Antibody Fv variants against fluorescence recovery protein

An arginine projecting from a helix marks the site considered here on fluorescence recovery protein from Pseudomonadota, and both chains of the starting antibody Fv reach it. All structures and binding effects described below are computed, and none is measured.

Target sequence: MSDFEWSGSEKKLARHAFDTALEAALVKTMADFKSKASAVTQPSEMWELEDYLREQRRQIDRTFDYRYSQLLFVFAQLIRAGYLDEKLLAGLSQDKRDVIQRDLAFVARRSASG

Starting design: VH: QVQLQESGPGLVKPSQTLSLTCSFSGFSLSDSDYIVGWIRQPSGKGLEWLAHIIYDGSTDYNPSLKSRLTISKDTSKNQVSLKITSVTAADTAVYFCARVDHLTYASDSWGQGTLVTVSS VL: DIQMTQSTSSLSASVGDRVTITCRASQSIKKFFNWYQQKPGKAVKLLIYWASRLQSGVPSRFSGSGSGTDYTLTISSLQQEDFATYFCQQGNVASWTFGQGTKLEIK

Co-folded model of the target and the binder:
Amino acid sequence: MSDFEWSGSEKKLARHAFDTALEAALVKTMADFKSKASAVTQPSEMWELEDYLREQRRQIDRTFDYRYSQLLFVFAQLIRAGYLDEKLLAGLSQDKRDVIQRDLAFVARRSASG
Amino acid sequence: QVQLQESGPGLVKPSQTLSLTCSFSGFSLSDSDYIVGWIRQPSGKGLEWLAHIIYDGSTDYNPSLKSRLTISKDTSKNQVSLKITSVTAADTAVYFCARVDHLTYASDSWGQGTLVTVSS
Amino acid sequence: DIQMTQSTSSLSASVGDRVTITCRASQSIKKFFNWYQQKPGKAVKLLIYWASRLQSGVPSRFSGSGSGTDYTLTISSLQQEDFATYFCQQGNVASWTFGQGTKLEIK
């Protein structure tokens, strides 16, 4: 089966890029939460906010998958979402960067139907 | 041991819907590393990709055939199905299913194929 | 669509020969390129992926090279079991186009 080798330097770079994107996603979620909380005017809206946070956590857990077999697709997702600057991945091998670019090109293919 | 096997009707009349099933073992579509795809080969001719389906249910179709194709899966049964509507003689071919590696998009394990003939 | 052209449809060779099969893409496919072997009555077999990487279980006499638009499959010392049809495929964009095949026959 296809299998990429990840050098020690690539592993450190990947961890840094992943953690940087996660922080960006969490900062955005916190900002959105604050905005929604400030807009609450009825007590029942507290439960809507709870549902919002539960869904956000599910999405983050699903997106931020640190398995090397998935990591190139995760990086493509994070670049598309605006959480990761592609320049942070410049130290990856050309083959790995080409996979990310191919995946970025497959916009319609990423529609989930499940 | 990865194995895939196609099953289909053998003979289909023009204008009908062709239904095919791929049954596989040795991997699961719940594993995001793998894709199942359909490829066909008319007698004495080349190979033509038809469709892919992945673990989350996302699908991808050959643009020239997209309006006539539907691919679906039953992950618990390790089965993938393909339907081709409004068939003509041009749809006569051997139909293969294959395991496709999500990283490389290479078809790394193929079924033996099943012949489908479209004839009146 | 990217067209994949195998300029030779049939090639004759003898056991022990060095054989090269070529494939050209109508535009660059950045090494997202695969080679397959097909024999009558047998499942199609992946030989080479990403232009040059040997699939597990494939003999080391098979090798691939190329980038951009021009790709080659080489068999360094042809064996009896290597007489088959060889297909190239691009893995860069949807339709995942195959070449029309090169049949390798006994001289």

Residues are numbered sequentially along each chain, not by an antibody scheme. The arginine, target R102, lies against heavy-chain Y105 and light-chain F32 and hydrogen-bonds to the backbones of heavy-chain L103 and light-chain G91. Around it, the Fv covers the nonpolar target residues M1, F4, F73, V99 and F106, while heavy-chain S32 and D33 hydrogen-bond to target Q70.

Design 1. The heavy-chain H102E variant is predicted to bind the target worse than the starting design. In CDR-H3, the histidine rests against target F73, whereas the glutamate variant cannot be placed reliably on the target. A carboxylate is probably a poor substitute for a ring beside this aromatic residue.

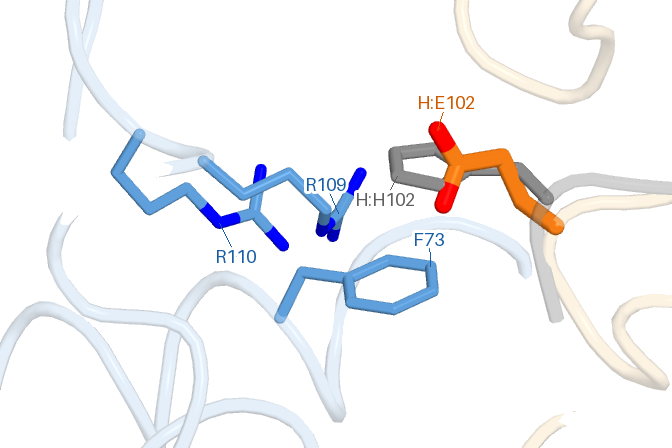
Heavy-chain H102E laid onto the earlier pose near target F73, R109 and R110, with the old side chain gray, the new one orange and target residues blue. In every panel, a dashed line is a polar contact in that particular model; a bond that most other predictions lack is treated as absent in the text.

Design 2. Swapping in heavy-chain S58T + Y105R is expected to leave the Fv a weaker binder than the starting design. S58 in CDR-H2 only brushes target residues R110 to S113, and Y105 in CDR-H3 lies against target R102. No dependable pose emerges for the variant. Placing one arginine beside another may cause repulsion, but the two mutations are not tested separately.

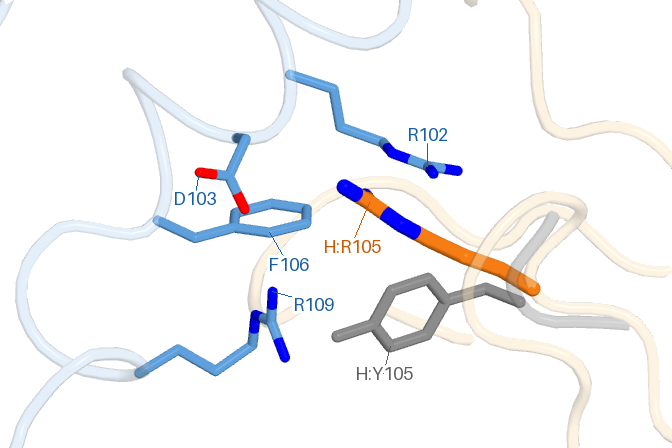
Heavy-chain Y105R laid onto the earlier pose, with target R102, D103, F106 and R109.

Design 3. If heavy-chain L103F is made, predicted binding is poorer than that of the starting design. This CDR-H3 leucine contacts target F4 and V99 while its backbone bonds to target R102. The variant's position on the target is uncertain. Since phenylalanine is also nonpolar, the result suggests that size and shape matter here.

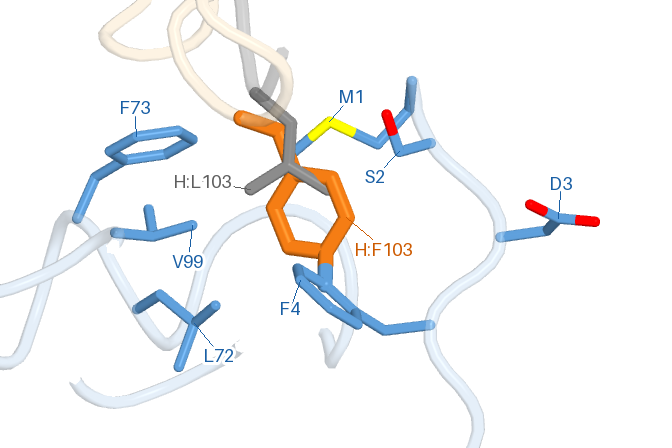
Heavy-chain L103F among target residues including F4, L72, F73 and V99.

Design 4. The light-chain W50I + R53I variant is predicted to bind about as well as the starting design, which stays in place. In CDR-L2, W50 lies against target F4 and R53 grazes target D3, but neither isoleucine keeps a stable contact. Heavy-chain S32 loses its bond to target Q70, and heavy-chain L103 leaves target F4. A new hydrogen bond from heavy-chain Y105 to target R110 may partly offset these losses.

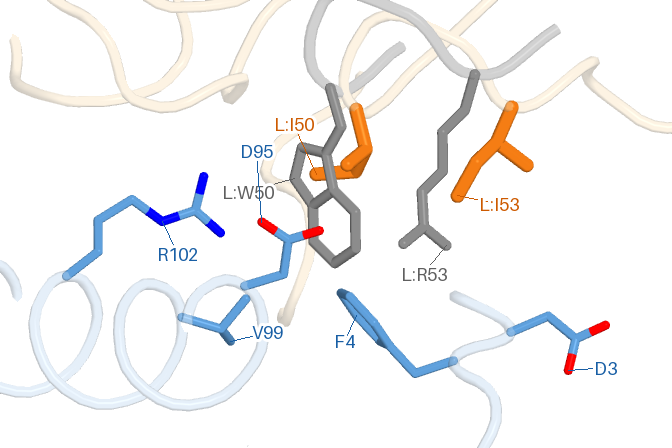
Light-chain W50I + R53I, with target D3, F4, D95, V99 and R102.

Design 5. Swapping in light-chain R53G is expected to leave the Fv as good a binder as the starting design. Only the marginal contact with target D3 disappears, so the arginine appears to contribute little in this setting. The mutation is not kept.

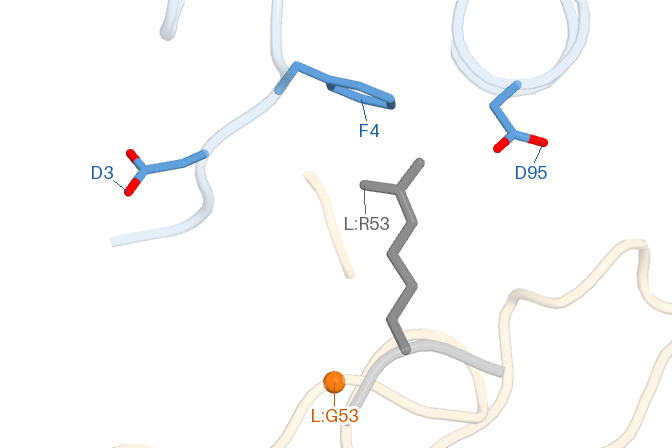
Light-chain R53G, with target D3, F4 and D95.

Design 6. If heavy-chain T104Y is made, predicted binding is far better than that of the starting design. The CDR-H3 threonine scarcely reaches target S2 and R102, whereas tyrosine lies against target M1 and F4 and hydrogen-bonds to the S2 backbone. Light-chain Y49 also bonds to that backbone, heavy-chain A106 meets target M1, and the backbone of heavy-chain H102 bonds to target R102. A hydroxyl-tipped ring seems well suited to the target's N-terminus, which offers both nonpolar side chains and exposed backbone. This becomes the best design so far.

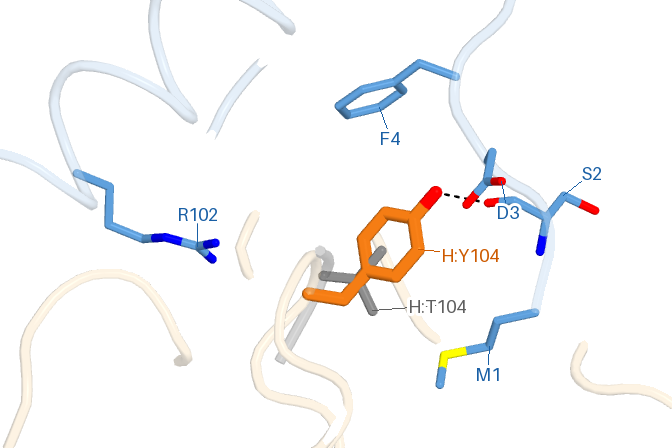
Heavy-chain T104Y, with target M1, S2, D3, F4 and R102.

Design 7. The variant with heavy-chain L103W + light-chain F32D is predicted to bind far worse than design 6. Tryptophan retains target F4 and F73 but trades V99 for M1 and S2. In CDR-L1, aspartate forms a salt bridge with target R102 but gives up the ring's contacts with target D98 and V99. The pose shifts: heavy-chain Y55 and D56 reach target Q77, with D56 also pairing with target R80, while heavy-chain Y104 loses target F4 and its bond to S2. The new salt bridges apparently do not repay the disturbed packing, although neither mutation can be blamed alone.

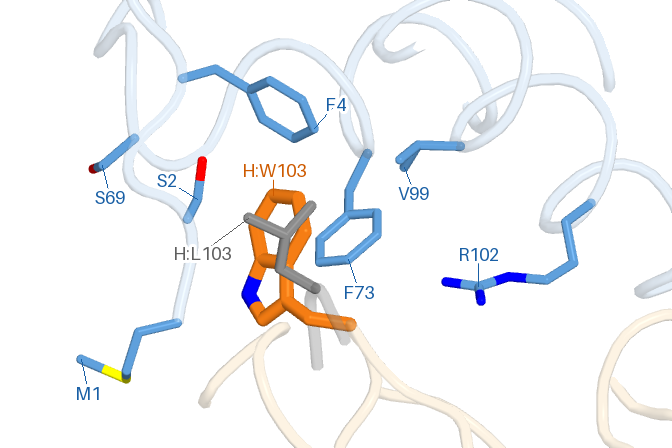
Heavy-chain L103W among target residues including M1, F4, F73, V99 and R102.

Design 8. Swapping in heavy-chain I54Y is expected to make the Fv a stronger binder than design 6. The CDR-H2 isoleucine has no lasting target contact, but the longer tyrosine reaches target R110, plausibly because an aromatic ring pairs well with a guanidinium group. Heavy-chain D60 also meets R110, and light-chain W50 gains a hydrogen bond to target D95 and contact with V99. I54Y is carried forward with T104Y.

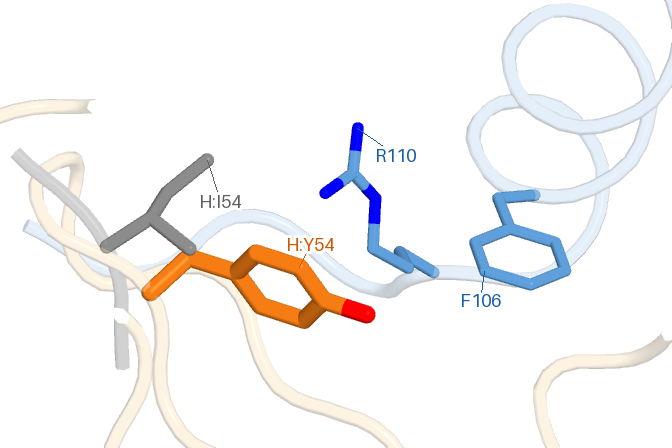
Heavy-chain I54Y, with target F106 and R110.

Design 9. If light-chain W50E is made, predicted binding is far poorer than that of design 8. The tryptophan covers target F4, D95 and V99 and hydrogen-bonds to D95, while the glutamate variant has no reliable pose. Isoleucine is tolerated here in design 4, albeit in another background, so the penalty may owe more to a negative charge near target D95 than to loss of the ring.

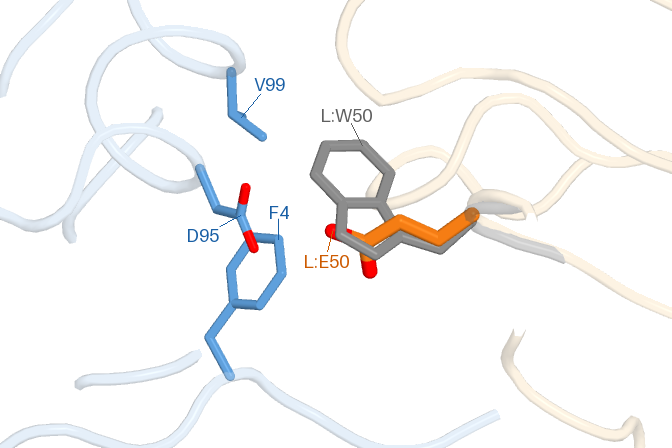
Light-chain W50E laid onto the earlier pose, with target F4, D95 and V99.

Design 10. The heavy-chain H102T variant is predicted to bind far worse than design 8. The contact with target F73 and the backbone bond to target R102 both disappear, leaving only a glancing contact with target D103. Heavy-chain S32 also loses its bond to target Q70. The short, branched threonine probably cannot span the gap to F73.

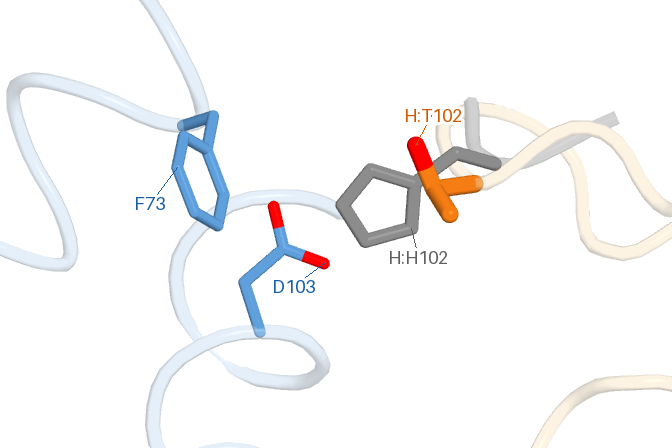
Heavy-chain H102T, with target F73 and D103.

Design 11. Swapping in heavy-chain H102R is expected to make the Fv a stronger binder than design 8. Arginine preserves the contact with target F73 and the backbone bond to target R102, and adds a salt bridge with target D103, although heavy-chain D60 leaves target R110. A preference for length and positive charge would also account for the threonine and glutamate results. H102R joins the best design so far.

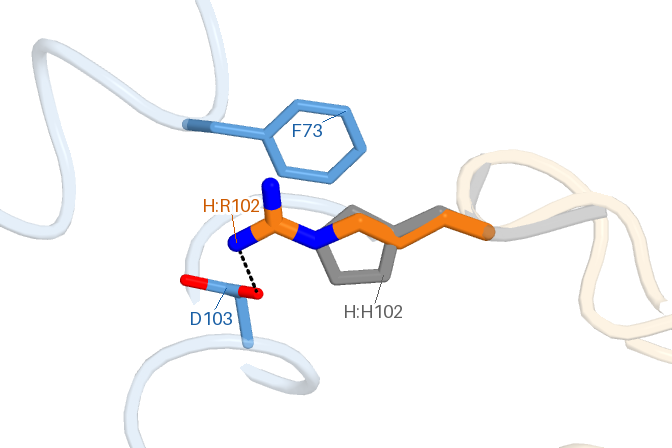
Heavy-chain H102R, with target F73 and D103.

Design 12. If light-chain R53K is made, predicted binding is comparable to that of design 11. The arginine by now rests on target F4, whereas lysine only skims S2 and F4, and heavy-chain D60 regains target R110. As in designs 4 and 5, the position appears permissive, and the mutation is not kept.

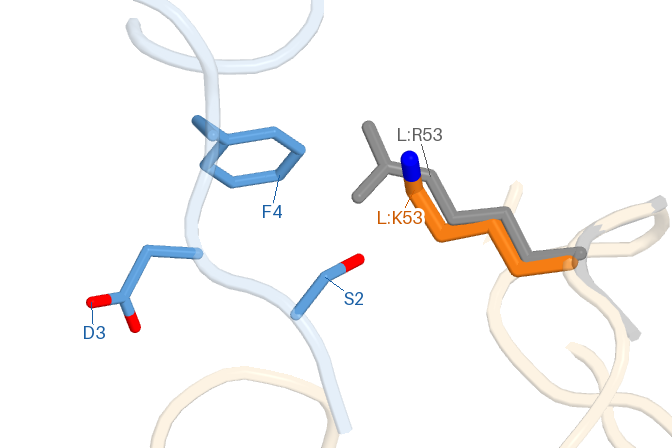
Light-chain R53K, with target S2, D3 and F4.

Design 13. The heavy-chain D60S + L103V variant is predicted to bind worse than design 11. Position 60 in CDR-H2 makes only marginal contact before and after. Valine keeps target F73 and V99 and adds F4, but the backbone bond to target R102 is lost. Elsewhere, heavy-chain Y54 gains target F106, heavy-chain D56 pairs with target R110, and heavy-chain Y104 loses its packing against target S2. The missing backbone bond may outweigh the gains, though the paired mutations leave the cause open.

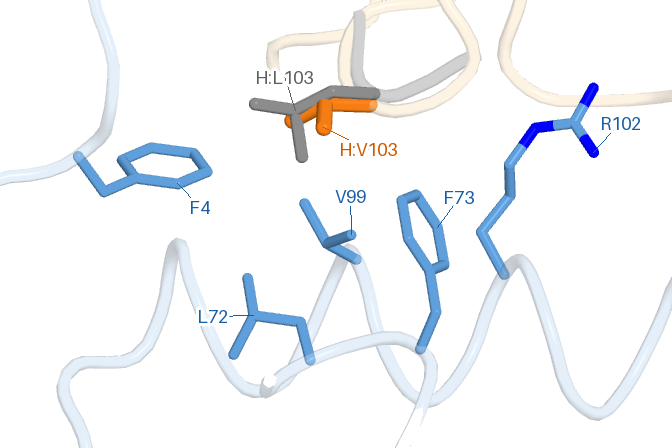
Heavy-chain L103V, with target F4, L72, F73, V99 and R102.

Design 14. Swapping in heavy-chain Y104I is expected to leave the Fv a weaker binder than design 11. Isoleucine gives up the tyrosine's contacts with target M1, S2 and F4 and merely grazes target R102. Heavy-chain R102 also loses its backbone bond and salt bridge, and heavy-chain D108 leaves target M1. Like the original threonine, isoleucine seems too short to engage the target's N-terminus.

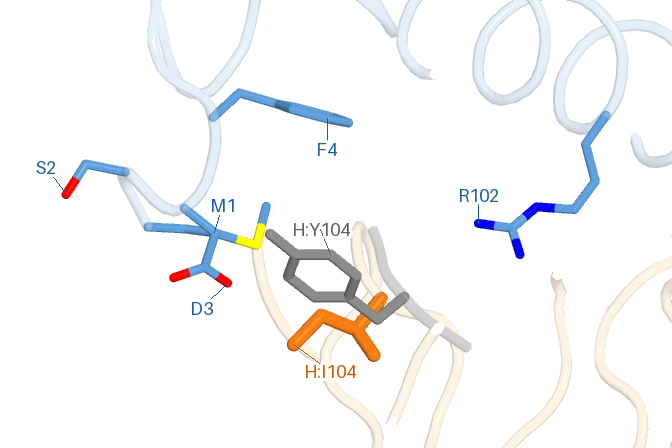
Heavy-chain Y104I, with target M1, S2, D3, F4 and R102.

Design 15. If light-chain N92K is made, predicted binding is comparable to that of design 11. Both side chains at this CDR-L3 position sit at the fringe of target R102 and F106. Light-chain K30 gains a salt bridge with target D98 and heavy-chain D60 meets target R110, without evident benefit. The mutation is not kept.

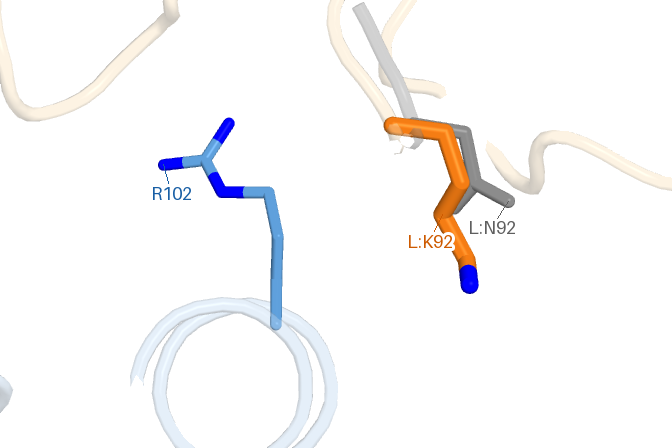
Light-chain N92K, with target R102.

Design 16. The variant with heavy-chain D101N + light-chain W96L is predicted to bind better than design 11. In CDR-H3, asparagine contacts target M1 as aspartate does. In CDR-L3, the tryptophan no longer holds its starting contact with target F106, and leucine restores it. Heavy-chain G57 and T59 form backbone-to-backbone hydrogen bonds with target S113 and S111, respectively, while light-chain K31 and W50 lose their polar links to target D95. A closer fit toward the target's C-terminus may explain the gain, which cannot be assigned to either mutation alone. Both are carried forward.

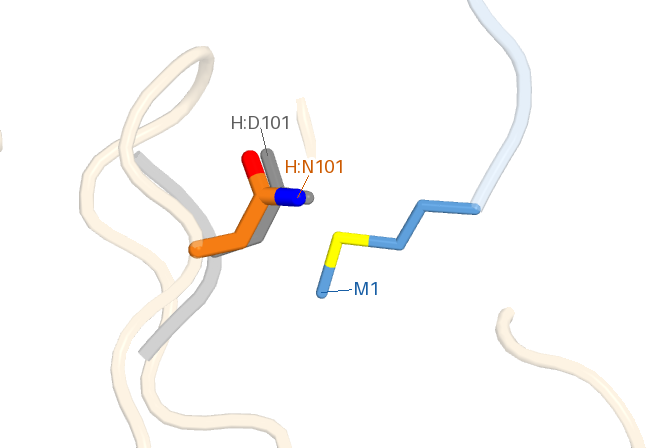
Heavy-chain D101N, with target M1.

Design 17. Swapping in heavy-chain T59D is expected to leave the Fv as good a binder as design 16. This CDR-H2 residue bonds to target S111 through backbone atoms, which probably explains why either side chain serves. Heavy-chain D56 gains a salt bridge with target R110, while heavy-chain G57 loses its bond to the backbone of target S113. The mutation is not kept.

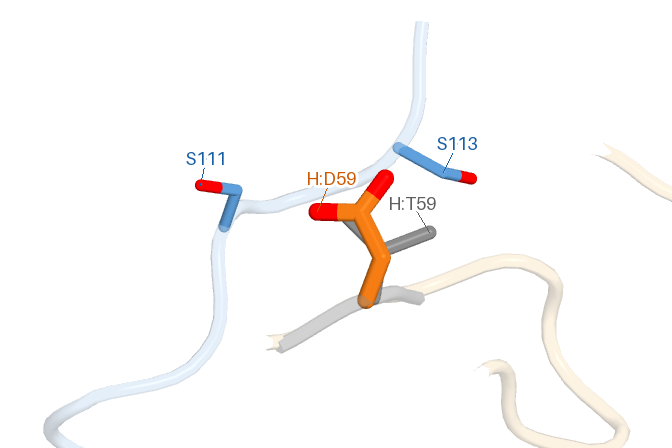
Heavy-chain T59D, with target S111 and S113.

The best design overall is design 16, which carries heavy-chain I54Y + D101N + H102R + T104Y and light-chain W96L. It is predicted to bind far better than the starting design, and its interface is modelled with confidence.

Final design: VH: QVQLQESGPGLVKPSQTLSLTCSFSGFSLSDSDYIVGWIRQPSGKGLEWLAHIYYDGSTDYNPSLKSRLTISKDTSKNQVSLKITSVTAADTAVYFCARVNRLYYASDSWGQGTLVTVSS VL: DIQMTQSTSSLSASVGDRVTITCRASQSIKKFFNWYQQKPGKAVKLLIYWASRLQSGVPSRFSGSGSGTDYTLTISSLQQEDFATYFCQQGNVASLTFGQGTKLEIK

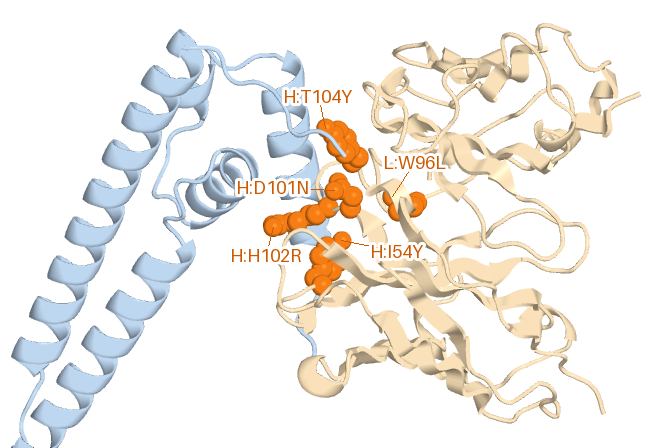
The final complex, with the target pale blue, the Fv pale orange and side chains that differ from the start as orange spheres.

Against this target, the predictions favor an interface built around heavy-chain positions 102 to 105. Position 102 does best with a long, positive side chain that reaches target F73, although in the final model its salt bridge with target D103 is not seen and it lies near the like charge of target R110. Position 103 favors leucine, against target F73 and V99, with its backbone bonded to target R102. Tyrosine at 104 gives the largest predicted gain, covering target M1 and F4 and bonding to the S2 backbone. Heavy-chain Y105 and light-chain F32 supply aromatic rings beside target R102.

Around this core, the predictions favor tyrosine at heavy-chain 54 against target R110 and, as a pair, asparagine at heavy-chain 101 by target M1 and leucine at light-chain 96 against target F106. Light-chain 53 and 92 and heavy-chain 59 tolerate the substitutions tried. The predictions argue against glutamate at heavy-chain 102 or light-chain 50, short branched residues at heavy-chain 102 or 104, and aromatic bulk at heavy-chain 103. Designs that put valine at heavy-chain 103, or a charge in place of either ring beside target R102, also fare worse, though each contains a second mutation.